# Side-chain chemistry of a nanobody against an Asgard helical protein

This site on an alpha helical domain-containing protein from the Asgard group posed a mixed chemical problem. Acidic and basic side chains lay among exposed aromatic ones, so a binder had to cover hydrophobic surface while compensating for the water it displaced from nearby charges. All structures and outcomes here were computed, and no affinity measurement supports them.

Target sequence: MTGIDSDSRIIFAEGITKYFTELVKSKRIPLTLNRPKIQSRISEINSKLMSLKWSYKPLEQILHSKDLRDIEISAKDIFDSFPEKWDEILSTRGIEGKNTSAILVFIRDFFYRLRERLTNGFSDDFADAIDILCGEVLSVENLDQKNWKCLVTDGVARYHVATNIAGLKKGDIVPIAKLPSQIIHGVHSEGMFLGSPDPSKYSSDDVGKRPELTDKELGQARGILERYFTGKK

Starting nanobody: EVQLVESGGGLVQPGRSLTLSCAASGFTNNVYYDGWYRQAPGKQRELVAAIEDDKTFYADSVKGRFTISRDNAKNSIYLQMNSLRPEDTALYYCARLLITSARARHVWGQGTQVTVSS

Numbering is sequential along each chain and follows no antibody scheme. Initially, the binder's Y33, L47, A50 and F57 surrounded target W54, while its Y33, Y37 and H106 hydrogen-bonded to target D5. CDR3 also lay along target D124, D125 and F126. Each mutant was made from, and compared with, the best design so far, called the reference.

## N to I at position 29 and N to D at position 30

Changing N to I at position 29 and N to D at position 30 left predicted affinity about the same, and neither mutation was kept. Binder position 29 lost its backbone hydrogen bond to target K232, position 30 only grazed the target's terminal lysines before and after, and binder I99 gained contact with target I11. This edge of CDR1 appeared to contribute little.

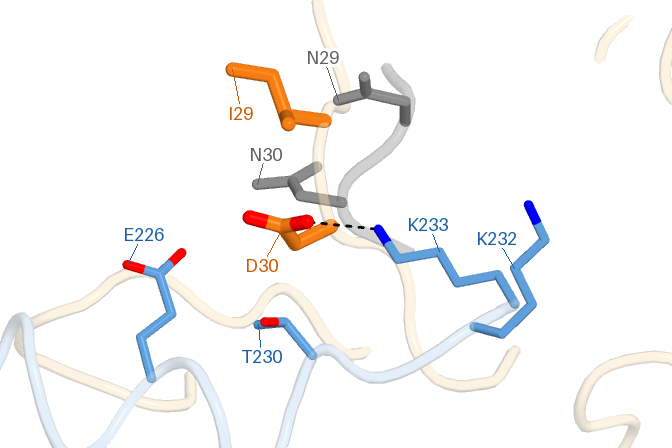
N to I at position 29 and N to D at position 30 are shown near target T230, K232 and K233, with old side chains gray, new ones orange and target residues blue. Throughout, dashed lines are the polar contacts of just the one model drawn; the text counts only contacts that most of the models share.

## H to G at position 106

With H to G at position 106, predicted affinity fell sharply. Glycine could not replace the histidine's hydrogen bond to target D5, and binder Y33 stopped packing against that aspartate too. The histidine probably helped organize this part of the interface.

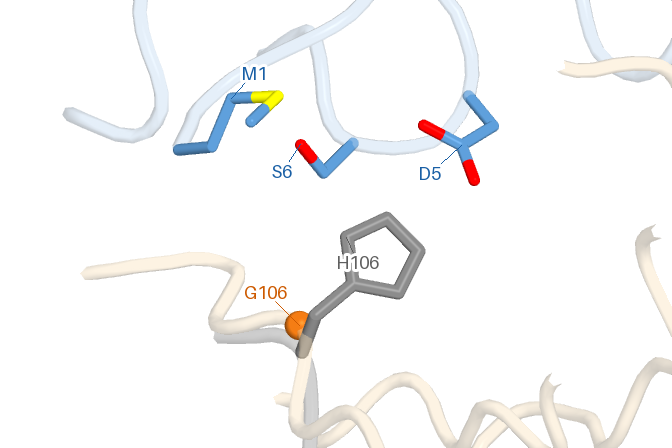
H to G at position 106 is shown with target M1, D5 and S6.

## N to Y at position 30

The mutant with N to Y at position 30 roughly matched the reference in silico and was not retained. The tyrosine lay against target T230 and hydrogen-bonded to its backbone, and binder I99 again reached target I11. These added contacts brought no evident benefit.

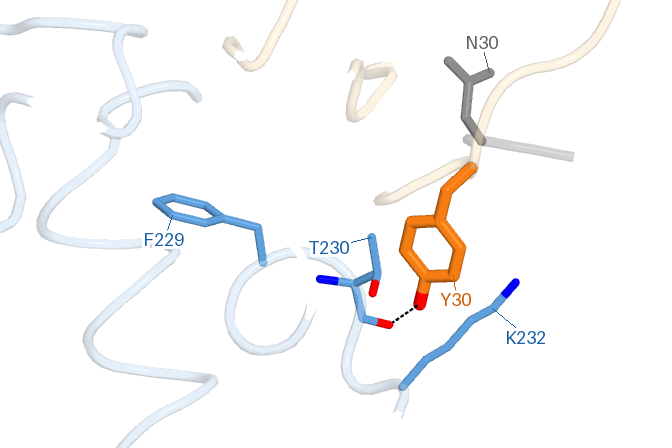
N to Y at position 30 is shown with target F229, T230 and K232.

## H to Y at position 106

H to Y at position 106 was expected to reduce affinity greatly. The complex could not be modelled reliably, leaving the new contacts unknown. The longer tyrosine may have been unable to reproduce histidine's hydrogen-bond geometry at target D5.

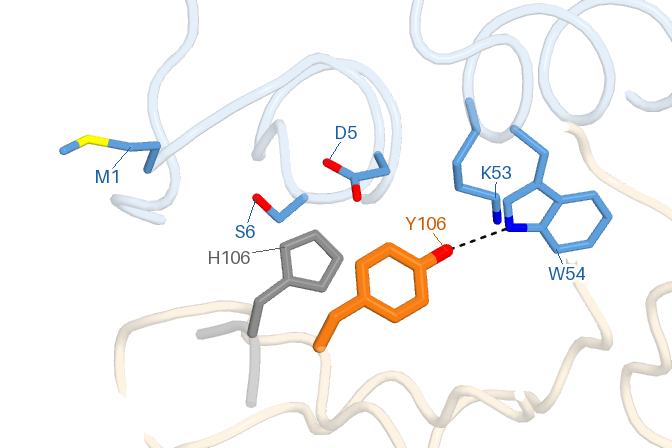
H to Y at position 106 is shown with target D5, S6, K53 and W54.

## A to D at position 50

A to D at position 50 underperformed by a wide margin in silico. The alanine in CDR2 had rested against target W54, whereas the mutant had no dependable binding orientation. Burying a carboxylate beside the indole would plausibly carry a heavy desolvation cost.

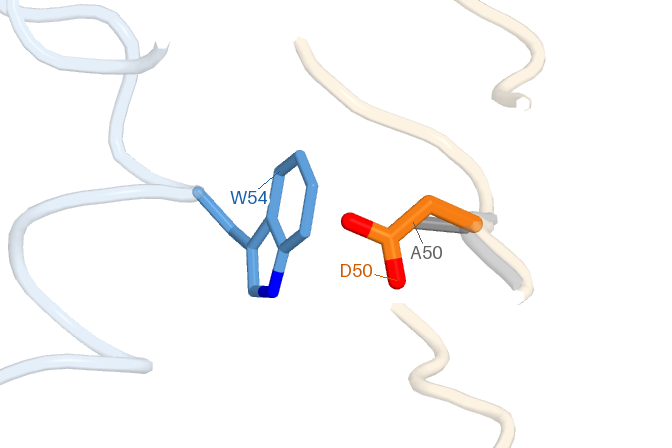
A to D at position 50 is shown beside target W54, with the mutant laid onto the reference's pose.

## S to G at position 101

Predicted affinity held roughly steady after S to G at position 101, so serine stayed. It had only brushed target F126, R222, G223 and E226, while glycine made a backbone hydrogen bond to E226. The serine side chain seemed dispensable.

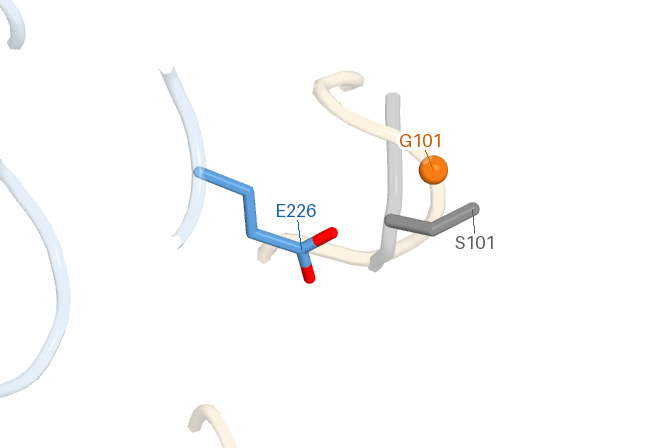
S to G at position 101 is shown with target E226.

## A to H at position 104

The mutant carrying A to H at position 104 was predicted to bind more weakly. Histidine kept the backbone hydrogen bond to target D124 and traded packing against target S6 for S8, I11, D124 and F126. Binder D53 also gained a salt bridge to target K232. However, binder A102 lost its backbone bond to target F126 and its contact with R222, suggesting that the added bulk displaced the loop.

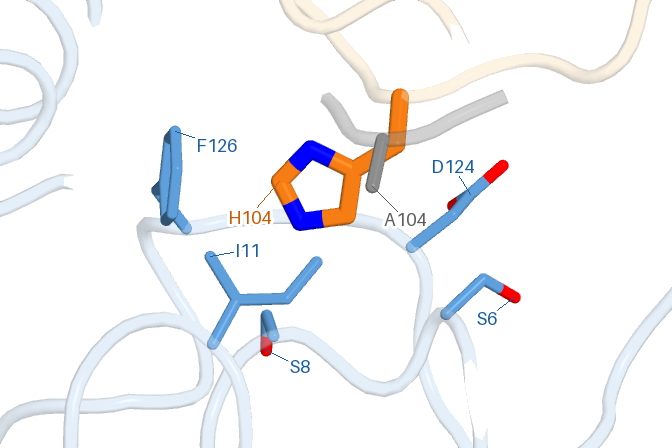
A to H at position 104 is shown with target S6, S8, I11, D124 and F126.

## E to L at position 52 and I to Q at position 99

Together, E to L at position 52 and I to Q at position 99 made predicted affinity fall steeply. No trustworthy complex emerged. The mutations removed the charge that had paired with target K53 and put a polar amide where isoleucine had packed against target F126, E226 and T230. Either or both could have been responsible.

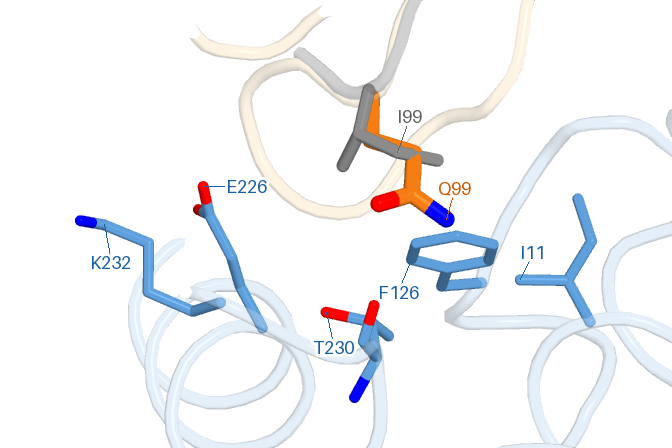
I to Q at position 99 is shown with target I11, F126, E226 and T230.

## A to Y at position 50

A to Y at position 50 gave a mutant predicted to bind far more weakly. The tyrosine kept contact with target W54, hydrogen-bonded to it and reached target M50, so the contacts did not explain the loss. Taken with the aspartate result, this suggested a space suited to a small nonpolar residue.

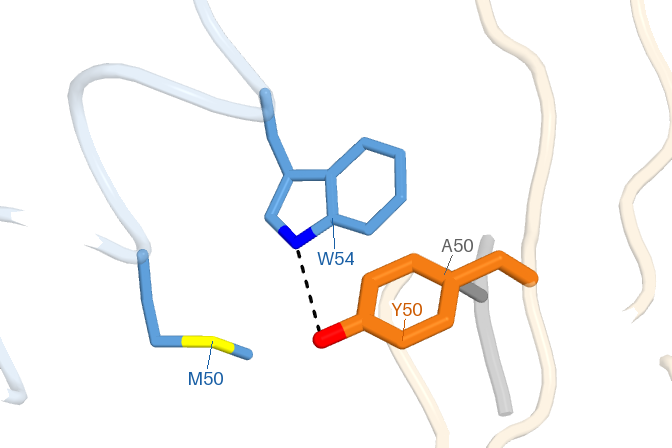
A to Y at binder position 50 is shown with target M50 and W54.

## R to N at position 103 and H to P at position 106

Combining R to N at position 103 with H to P at position 106 was expected to reduce affinity severely. The mutant's placement was uncertain. Asparagine could not keep arginine's salt bridges to target D124 and D125, and proline could not donate a hydrogen bond to target D5. Since other replacements of binder H106 had been damaging alone, the cost at position 103 remained unknown.

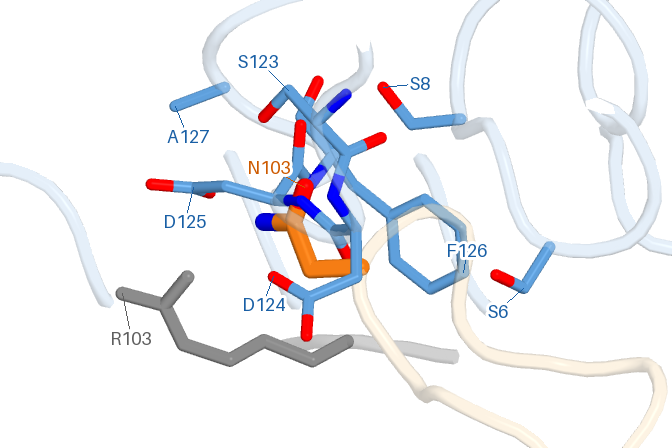
R to N at position 103 is shown near target D124, D125 and F126, with the mutant laid onto the reference's pose.

## Y to V at position 33

Predicted affinity fell with Y to V at position 33. Valine still touched target W54 but lost the tyrosine's packing and hydrogen bonds at target D5. It was probably too short to span the two.

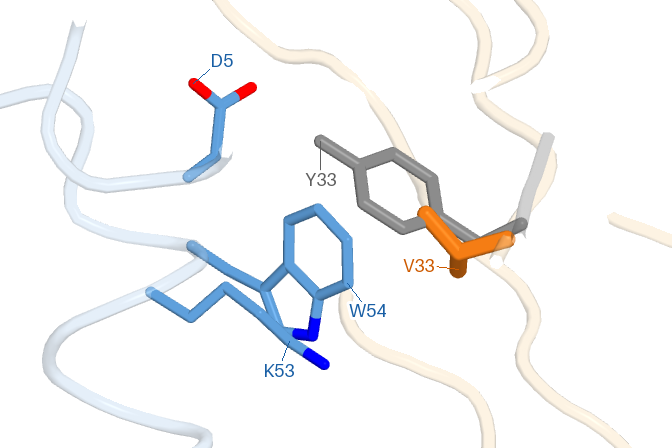
Y to V at position 33 is shown with target D5, K53 and W54.

## Y to R at position 33

Y to R at position 33 also underperformed in silico. Arginine kept contact with target W54 and the backbone of D5 and formed a salt bridge with target E14, but brought its positive charge close to target K53. Binder Y32 lost its contacts with target I11 and E14, and binder H106 lost its bond to target D5. Repulsion and disturbed neighbors apparently outweighed the new ion pair.

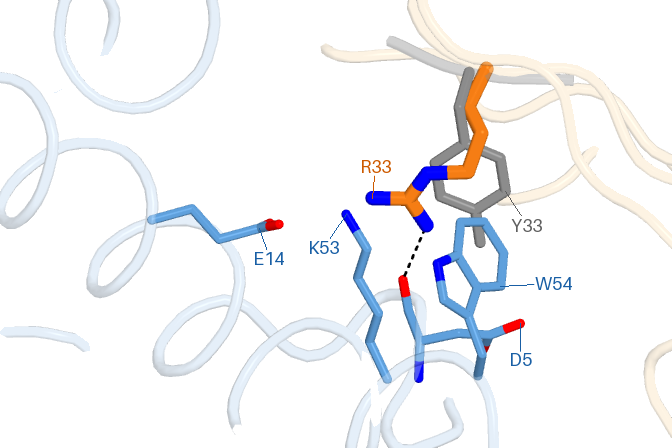
Y to R at position 33 is shown with target D5, E14, K53 and W54.

## Y to L at position 32

The mutant with Y to L at position 32 was predicted to bind more tightly and replaced the starting design as the reference. Leucine kept the packing against target I11 while giving up the hydrogen bond to target E14. In CDR3, A102 gained contact with target F126, and R105 formed a salt bridge with target D124. The smaller side chain may have let that loop settle closer.

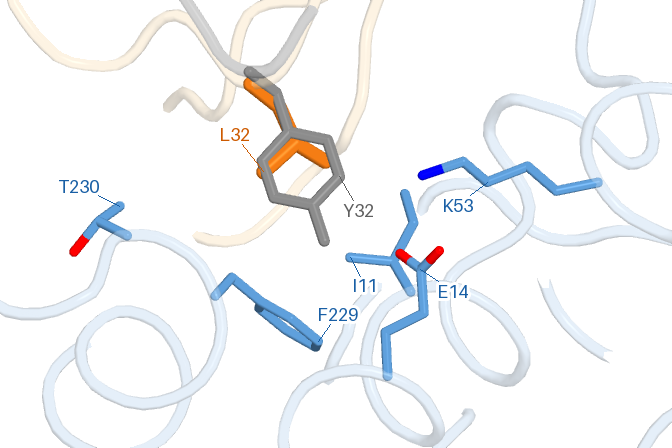
Y to L at position 32 is shown with target I11, E14 and K53.

## Y to F at position 33

Predicted affinity rose with Y to F at position 33, which joined L32 in the reference. The ring still lay against target D5, K53 and W54, and binder E52 gained contact with W54. The hydrogen bonds to D5 went with the hydroxyl, suggesting that they had not repaid the cost of burying it.

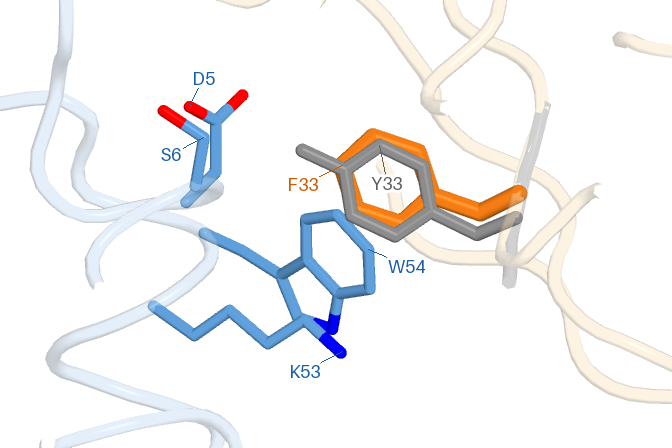
Y to F at position 33 is shown with target D5, S6, K53 and W54.

## F to Y at position 33 and K to G at position 55

F to Y at position 33 with K to G at position 55 greatly underperformed in silico and was set aside. A hydrogen bond to target D5 returned, and binder D54 paired with target K18. However, position 33 lost contact with target K53, binder R45 and L47 with target Y56, and binder E52 with target W54. Restoring tyrosine undid a favorable mutation. Position 55 made no lasting target contact in either form, although glycine might have loosened CDR2.

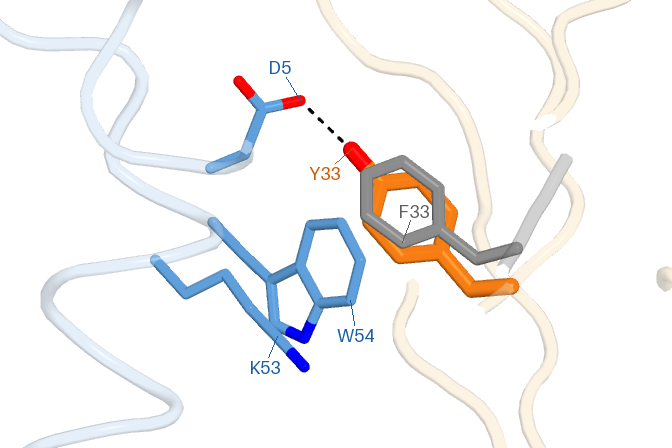
F to Y at position 33 is shown with target D5, K53 and W54.

## E to Q at position 52 and A to G at position 102

E to Q at position 52 with A to G at position 102 was expected to enhance affinity, and both were kept. Glutamine stayed against target W54 and replaced the salt bridge to target K53 with a hydrogen bond, removing a negative charge near target E14. Glycine kept the backbone bonds to target F126 and E226 but lost packing against F126 and R222, while binder R105 gained packing against target D124. Relieved repulsion and a more adaptable loop were both plausible causes, as neither mutation was tested alone.

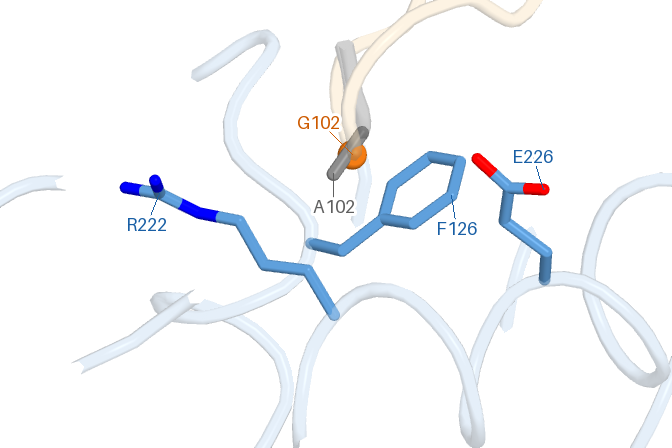
A to G at position 102 is shown with target F126, R222 and E226.

## The resulting design and the target's preferences

The best design carried L32, F33, Q52 and G102. It far outperformed the starting nanobody in silico, and its interface was predicted with confidence.

Final sequence: EVQLVESGGGLVQPGRSLTLSCAASGFTNNVLFDGWYRQAPGKQRELVAAIQDDKTFYADSVKGRFTISRDNAKNSIYLQMNSLRPEDTALYYCARLLITSGRARHVWGQGTQVTVSS

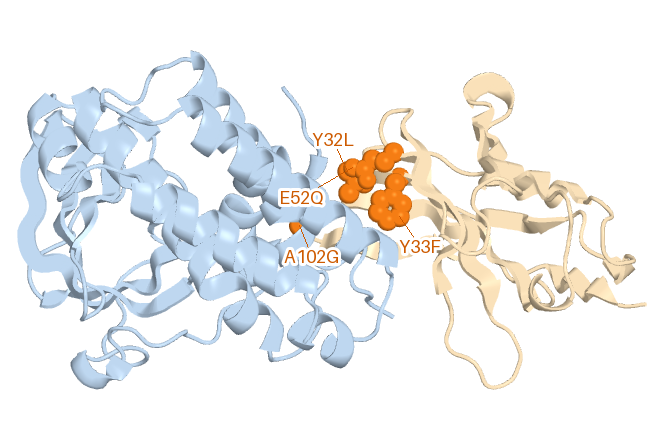
The whole final complex is shown with the target pale blue, the binder pale orange and the side chains that differ from the start as orange spheres.

Around target W54, the predictions favored phenylalanine at binder position 33 and a small alanine at 50, alongside the unchanged binder L47 and F57. They preferred leucine to tyrosine at position 32, against target I11, and histidine at 106 as a hydrogen-bond partner for target D5. Binder Y37, R45 and L47 covered target Y56 but were never varied.

Neutral, polar Q52 and flexible G102 were favored as a pair in the binder. Its best-scoring CDR3 kept hydrophobic I99 against target F126, backbone bonds to target D124 and F126, and arginines at 103 and 105 by the acidic target loop, although the separate worth of these contacts was not established.

The predictions disfavored replacing binder H106, putting acid or bulk at position 50, enlarging 104 to histidine, and using a short or positively charged residue at 33. Extra contacts alone were a poor guide, since several mutants gained hydrogen bonds or salt bridges with no rise in predicted affinity.